The target is At1g01640, a BTB/POZ domain-containing protein from Arabidopsis thaliana, and the binder is a 118-residue nanobody.

Target sequence: MTEAEQKAAFLGGLVVSFKEQMHTDVLVKPGEEAPPIPTHKAVLAARSKVFRNMLDSDECKTSPEESITLPDLSHDELKSLLEFLYSGNLKAPYNQYRSLYLAADKYDISYLQDVCRNHFIASLSSRNVLDILELASIPCDTILKDAAINHIVKHMEEVVVPMKYETFVQRNPDLSVEITRAYLRETKAKAKDHGAPLNGNTRPRIW

Starting nanobody: QVQLVESGGALVQPGGSLRLSCAASGFTFSDYGMRWYRQAPGKEREWVAGISSSGSTISYEDSVKGRFTISRDDARNTVYLQMNSLKPEDTAVYYCAAKSYFGRYDYWGQGTQVTVSS

The site is mostly helical, with a charged patch at target Asp105, Lys106 and Asp108 and nonpolar surface at target Leu102, Ile138 and Cys140. All three of the nanobody's CDR loops reach it, as does part of the framework.

Numbering runs sequentially along each chain rather than following an antibody scheme, and residues are the binder's unless marked as the target's. Every structure and binding outcome here is a computer prediction, not a measurement. Each variant is compared with the best design so far, called the parent sequence, and only improvements carry forward.

## G33S and Y105F

Neither Gly33 in CDR1 nor Tyr105 in CDR3 holds a contact with the target. Against the parent sequence, the G33S, Y105F variant is predicted to bind better, and both edits stay. Ser33 hydrogen-bonds to the backbone of target Ile138, while Phe105 remains unengaged. The new bond may help, though the two edits are not tested separately.

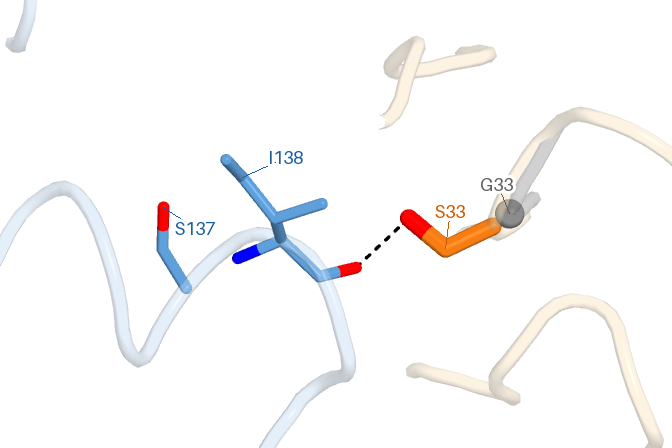
G33S beside target Ser137 and Ile138, with the old residue gray, the new one orange and the target's blue. These views use one predicted model apiece and draw its polar contacts as dashes; a bond that most other predictions lack is treated as absent in the text.

## G103E

Gly103 in CDR3 has no regular partner on the target. The predicted effect of G103E on binding is negative. The glutamate finds no partner either, while Thr57 loses its hydrogen bond to target Asp105 and Arg104 nears the like-charged target Arg98. The cost may therefore be indirect.

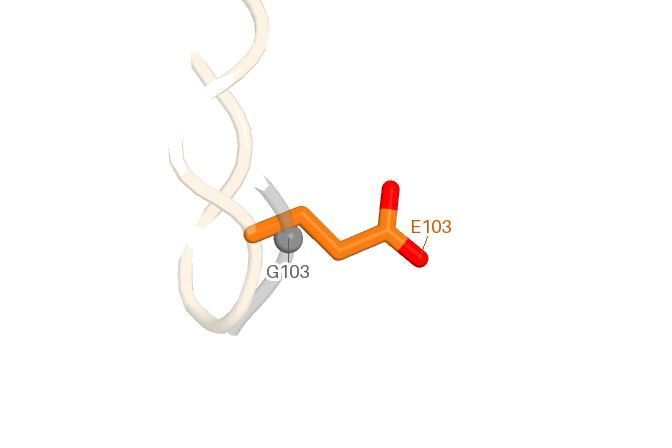
G103E, with no target residue close enough to draw.

## R104K

The binder is changed by R104K, at a CDR3 arginine that does not engage the target. No net effect on binding is predicted. Lysine keeps the charge and also makes no contact, which probably explains the indifference.

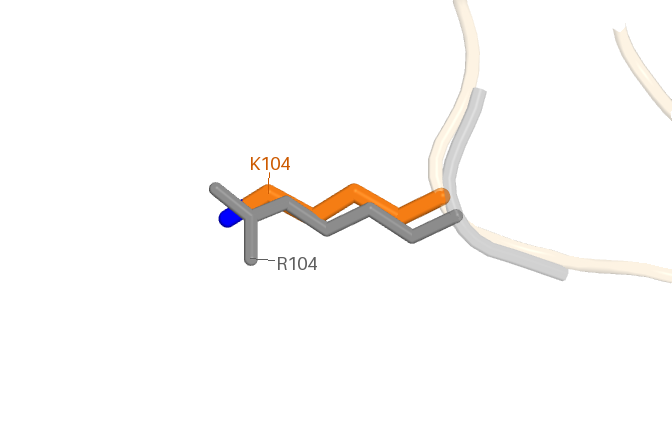
R104K, with no target residue in view.

## S100A, G103R and R104G

In CDR3, Ser100 grazes target Ile138, while Gly103 and Arg104 hold no contacts. With S100A, G103R and R104G, predicted binding improves, and all three join the parent sequence. The contacts are essentially unchanged and do not explain the gain. Swapping the glycine and arginine might alter the loop's preferred shape.

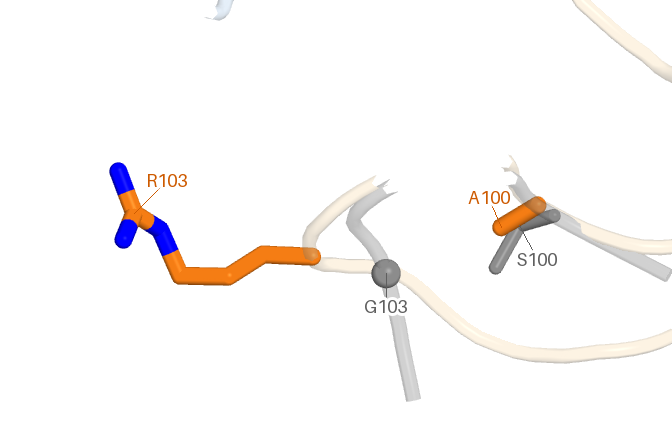
S100A and G103R, with no target residue near enough to show.

## A100T, R103G and G104R

This variant reverses that swap and puts threonine where Ala100 brushes target Ile138. As a result, predicted affinity is lost. Thr100 makes the same faint contact, but Asp31 loses its salt bridge to target Lys106. Either the branched threonine or the reversal could be responsible.

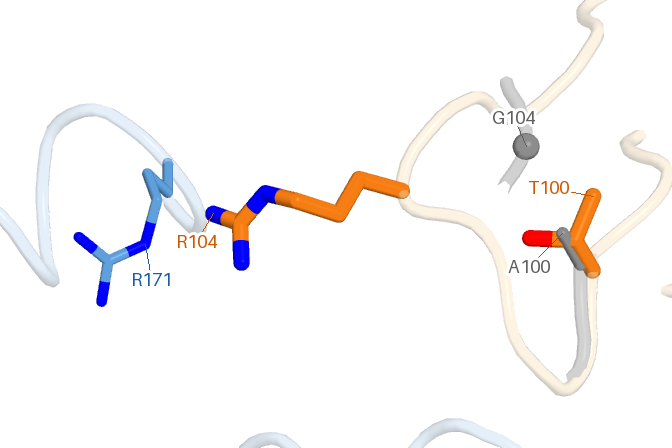
A100T and G104R, shown with target Arg171.

## I51W, K99M and Y101K

Ile51 in CDR2 grazes target Cys140, and Lys99 in CDR3 rests on target Ile138. Tyr101 lies against target Leu102, Asp105, Lys106 and Ile138, and hydrogen-bonds to that aspartate. The I51W, K99M, Y101K variant is predicted to bind far worse than the parent sequence.

The nanobody can no longer be placed reliably. Losing Tyr101 is a plausible cause, since lysine cannot supply a broad aromatic face, but the other edits, especially the bulky tryptophan, may contribute.

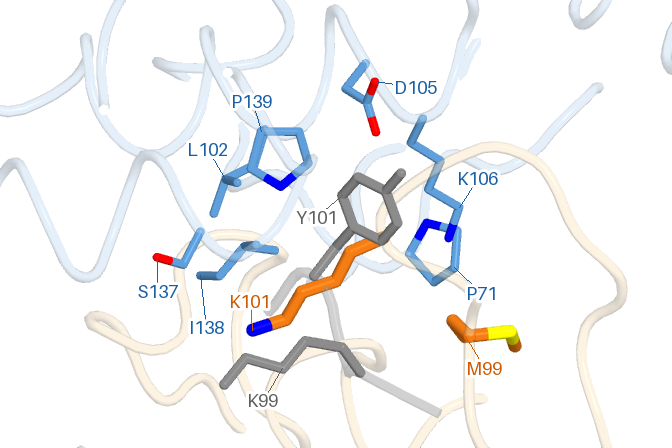
Y101K and K99M among target residues including Leu102, Asp105, Lys106 and Ile138.

## S52Y and A100G

Ser52 in CDR2 lightly touches target Asp105, as Ala100 does target Ile138. The predicted effect of S52Y with A100G is strongly negative. No dependable binding arrangement emerges, so there are no contacts to read. Tyrosine may be too large for the space, or glycine may loosen CDR3.

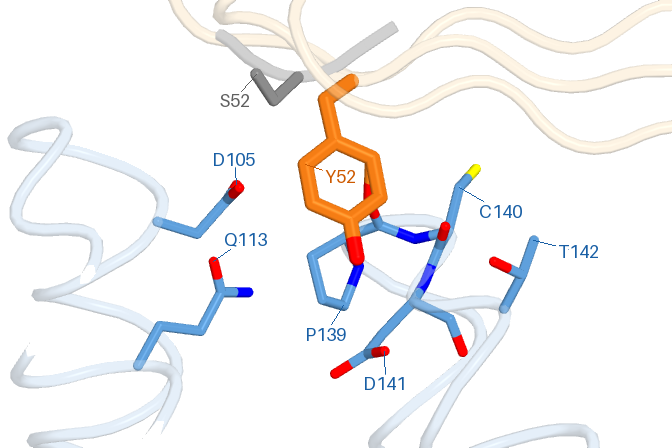
S52Y with target residues including Asp105, Pro139 and Cys140.

## S33V, A100S and R103E

Ser33 bonds to the backbone of target Ile138, Ala100 skims the same residue, and Arg103 is free. The binder is changed by S33V, A100S and R103E. What follows is a slight predicted enhancement, making this the parent sequence.

Val33 gives up the hydrogen bond and only brushes target Ile138. Elsewhere, Trp47 meets target Cys140 and Ser53 bonds to the backbone of target Lys106. These gains may outweigh the salt bridges lost from Asp31 to target Lys106 and from Glu46 to target Arg181.

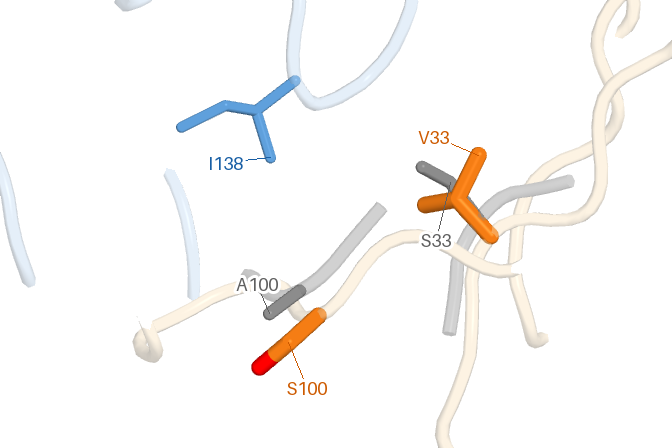
S33V and A100S beside target Ile138.

## R35Q and S56V

Arg35 in CDR1 bonds to the backbone of target Ser137 and Ile138 and leans on target Cys140. Ser56 in CDR2 bonds to target Asp108. As a result of R35Q and S56V, predicted affinity is neither gained nor lost.

Gln35 reproduces the arginine's contacts, suggesting that hydrogen-bond donation matters more there than charge. Val56 touches target Asp108 without bonding, and the Glu46 salt bridge returns.

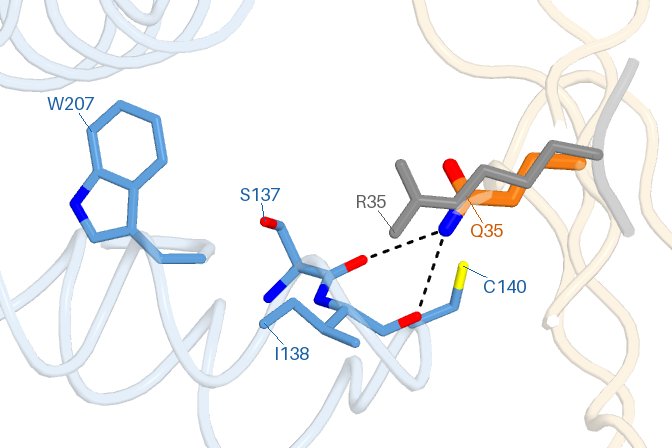
R35Q with target Ser137, Ile138, Cys140 and Trp207.

## E103S

Glu103 has no lasting target contact. Set against the parent sequence, the E103S variant has equivalent predicted binding. Serine is just as unengaged, and a new bond from Ser56 to target Lys49 brings no evident benefit.

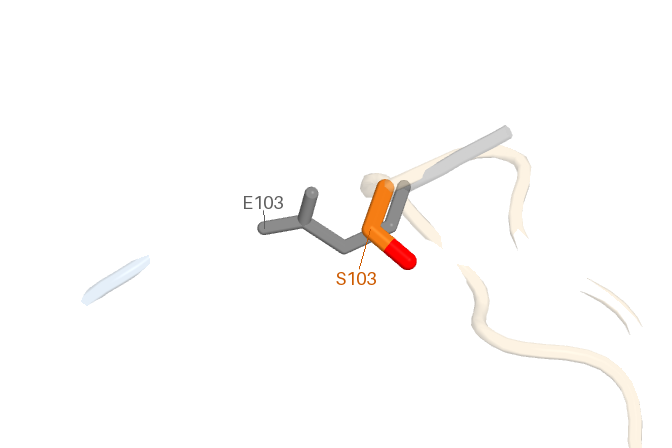
E103S, with no target residue within drawing range.

## K99M and E103R

Lys99 lies against target Ile138, while Glu103 has no partner. The predicted effect of K99M with E103R is neutral. Met99 loses the contact, Arg103 just reaches target Asp72, and Glu46 regains target Arg181. Losses and gains may cancel, but K99M alone now seems an unlikely cause of the earlier collapse.

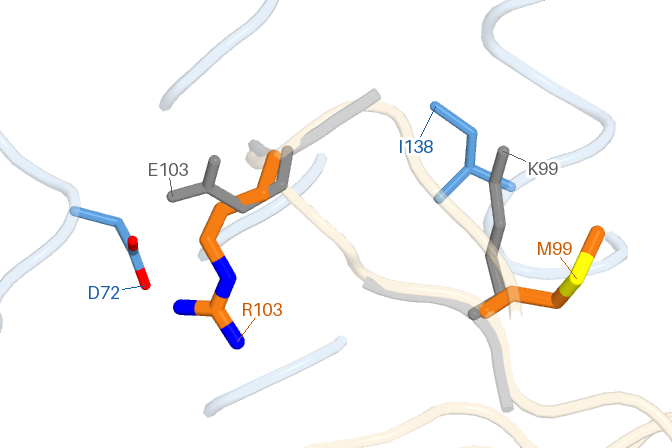
K99M and E103R with target Asp72 and Ile138.

## S56Y

The binder is changed by S56Y, replacing the serine that bonds to target Asp108. What follows for predicted binding is probably impairment. Tyr56 spreads over target Lys49, Val50 and Asp108 and bonds to target Asn53. However, the serine's bond is gone, Asp31 and Ser53 lose contacts with target Lys106, and Ser54 leaves target Asp108. The ring may gain its contacts by displacing its neighbors.

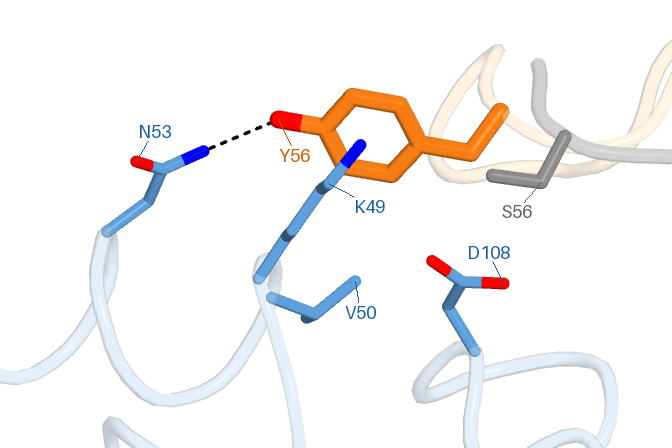
S56Y against target Lys49, Val50, Asn53 and Asp108.

## S100A and E103R

Ser100 grazes target Ile138, and Glu103 remains unpaired. With S100A and E103R, predicted binding improves slightly, and both are kept. Neither residue adds a contact, though the return of the Glu46 salt bridge to target Arg181 may help.

This design differs from an earlier parent sequence only by S33V. The two slight gains between them suggest that valine suits position 33 better than serine.

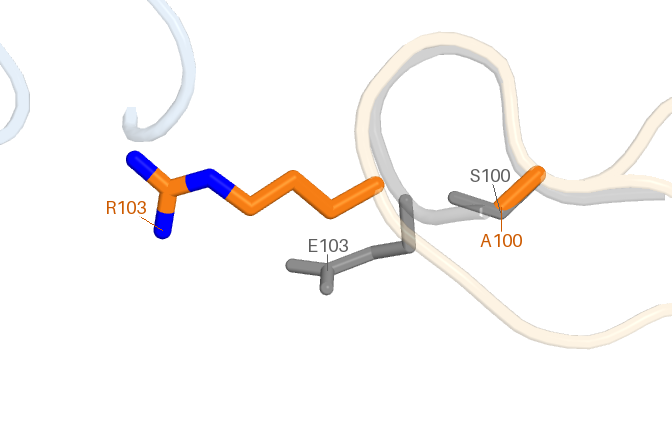
S100A and E103R, with no target residue close enough to appear.

## S30D and A100S

Ser30 in CDR1 makes no regular contact, and Ala100 skims target Ile138. After S30D and A100S, predicted affinity is neither gained nor lost. Asp30 finds no partner and Ser100 keeps the light touch, consistent with both being peripheral.

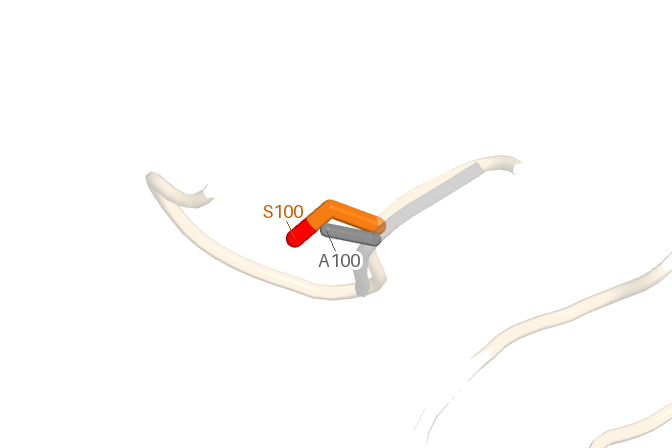
A100S, with no neighboring target residue to show.

## S56K, A100S and R103E

Ser56 now bonds to target Lys49 and Asp108, while Ala100 brushes target Ile138 and Arg103 is free. The S56K, A100S, R103E variant is predicted to bind worse than the parent sequence.

Lys56 touches target Asp108 but forms no salt bridge and loses the serine's bonds. Glu103 sits near the like-charged target Asp72. Both may hurt, and since the variant also undoes the latest gain, lysine cannot take all the blame.

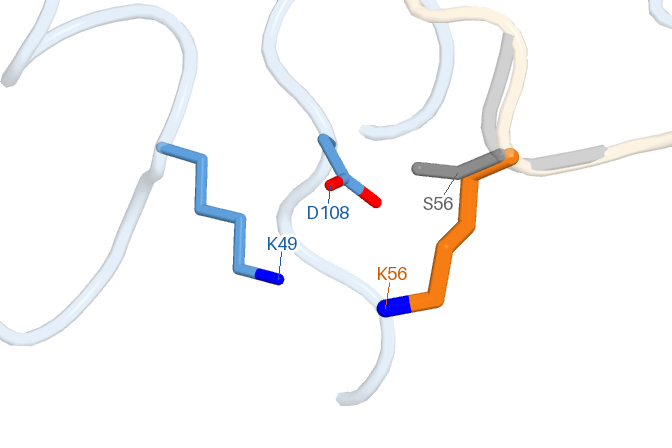
S56K with target Lys49 and Asp108.

## T57V and A100S

Thr57 in CDR2 hydrogen-bonds to target Asp105, and Ala100 grazes target Ile138. The predicted effect of T57V with A100S is negative. Valine has threonine's shape without its hydroxyl, and only skims target Asp105 and Pro139. New contacts elsewhere with target Trp207 do not make up the loss. Since A100S is tolerated alongside S30D, the missing hydroxyl is the likelier cause.

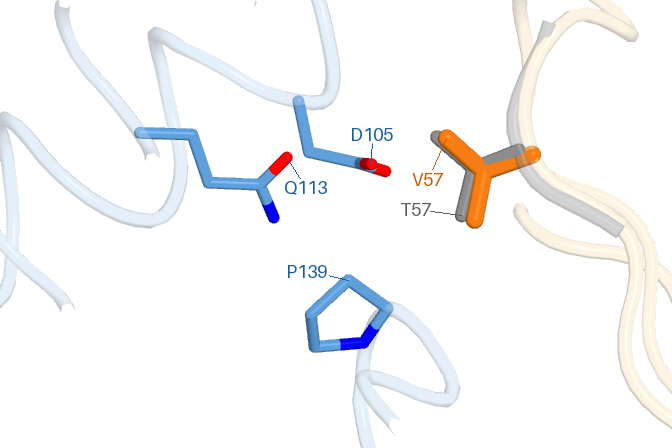
T57V near target Asp105, Gln113 and Pro139.

## The best design and its lessons

The best design comes from the S100A, E103R variant. Relative to the start it carries G33V, S100A, G103R, R104G and Y105F, and it is predicted to bind far better, with a confidently modelled interface.

Final sequence: QVQLVESGGALVQPGGSLRLSCAASGFTFSDYVMRWYRQAPGKEREWVAGISSSGSTISYEDSVKGRFTISRDDARNTVYLQMNSLKPEDTAVYYCAAKAYFRGFDYWGQGTQVTVSS

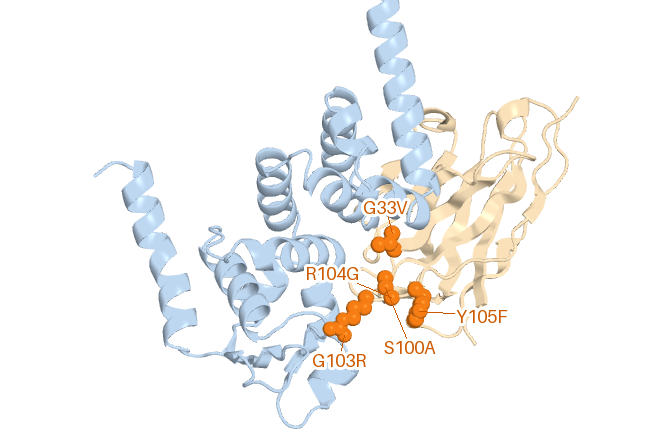
The final complex, with the target pale blue, the binder pale orange and side chains that differ from the start as orange spheres.

The favored designs share an aromatic center in CDR3. Tyr101 covers target Leu102, Asp105 and Lys106, while Phe102, never edited, sits against target Asp72, Ser99, Leu102 and Ala103. In CDR2, the predictions favor small hydroxyl side chains: Ser56 for target Lys49 and Asp108, and Thr57 for target Asp105. Ser53 and Ser59 add bonds to the target's backbone, as does position 35, where arginine or glutamine can serve. Framework Glu44, Glu46 and Trp47 extend the interface to target Val177, Arg181 and Cys140, respectively.

The predicted gains come from positions with little direct contact, and favor Val33 together with Ala100, Arg103 and Gly104. The predictions argue against long or bulky residues at 56 and against removing the hydroxyl at 57. They most strongly disfavor the combinations that put a large ring at 51 or 52 while replacing Tyr101 or placing glycine at 100.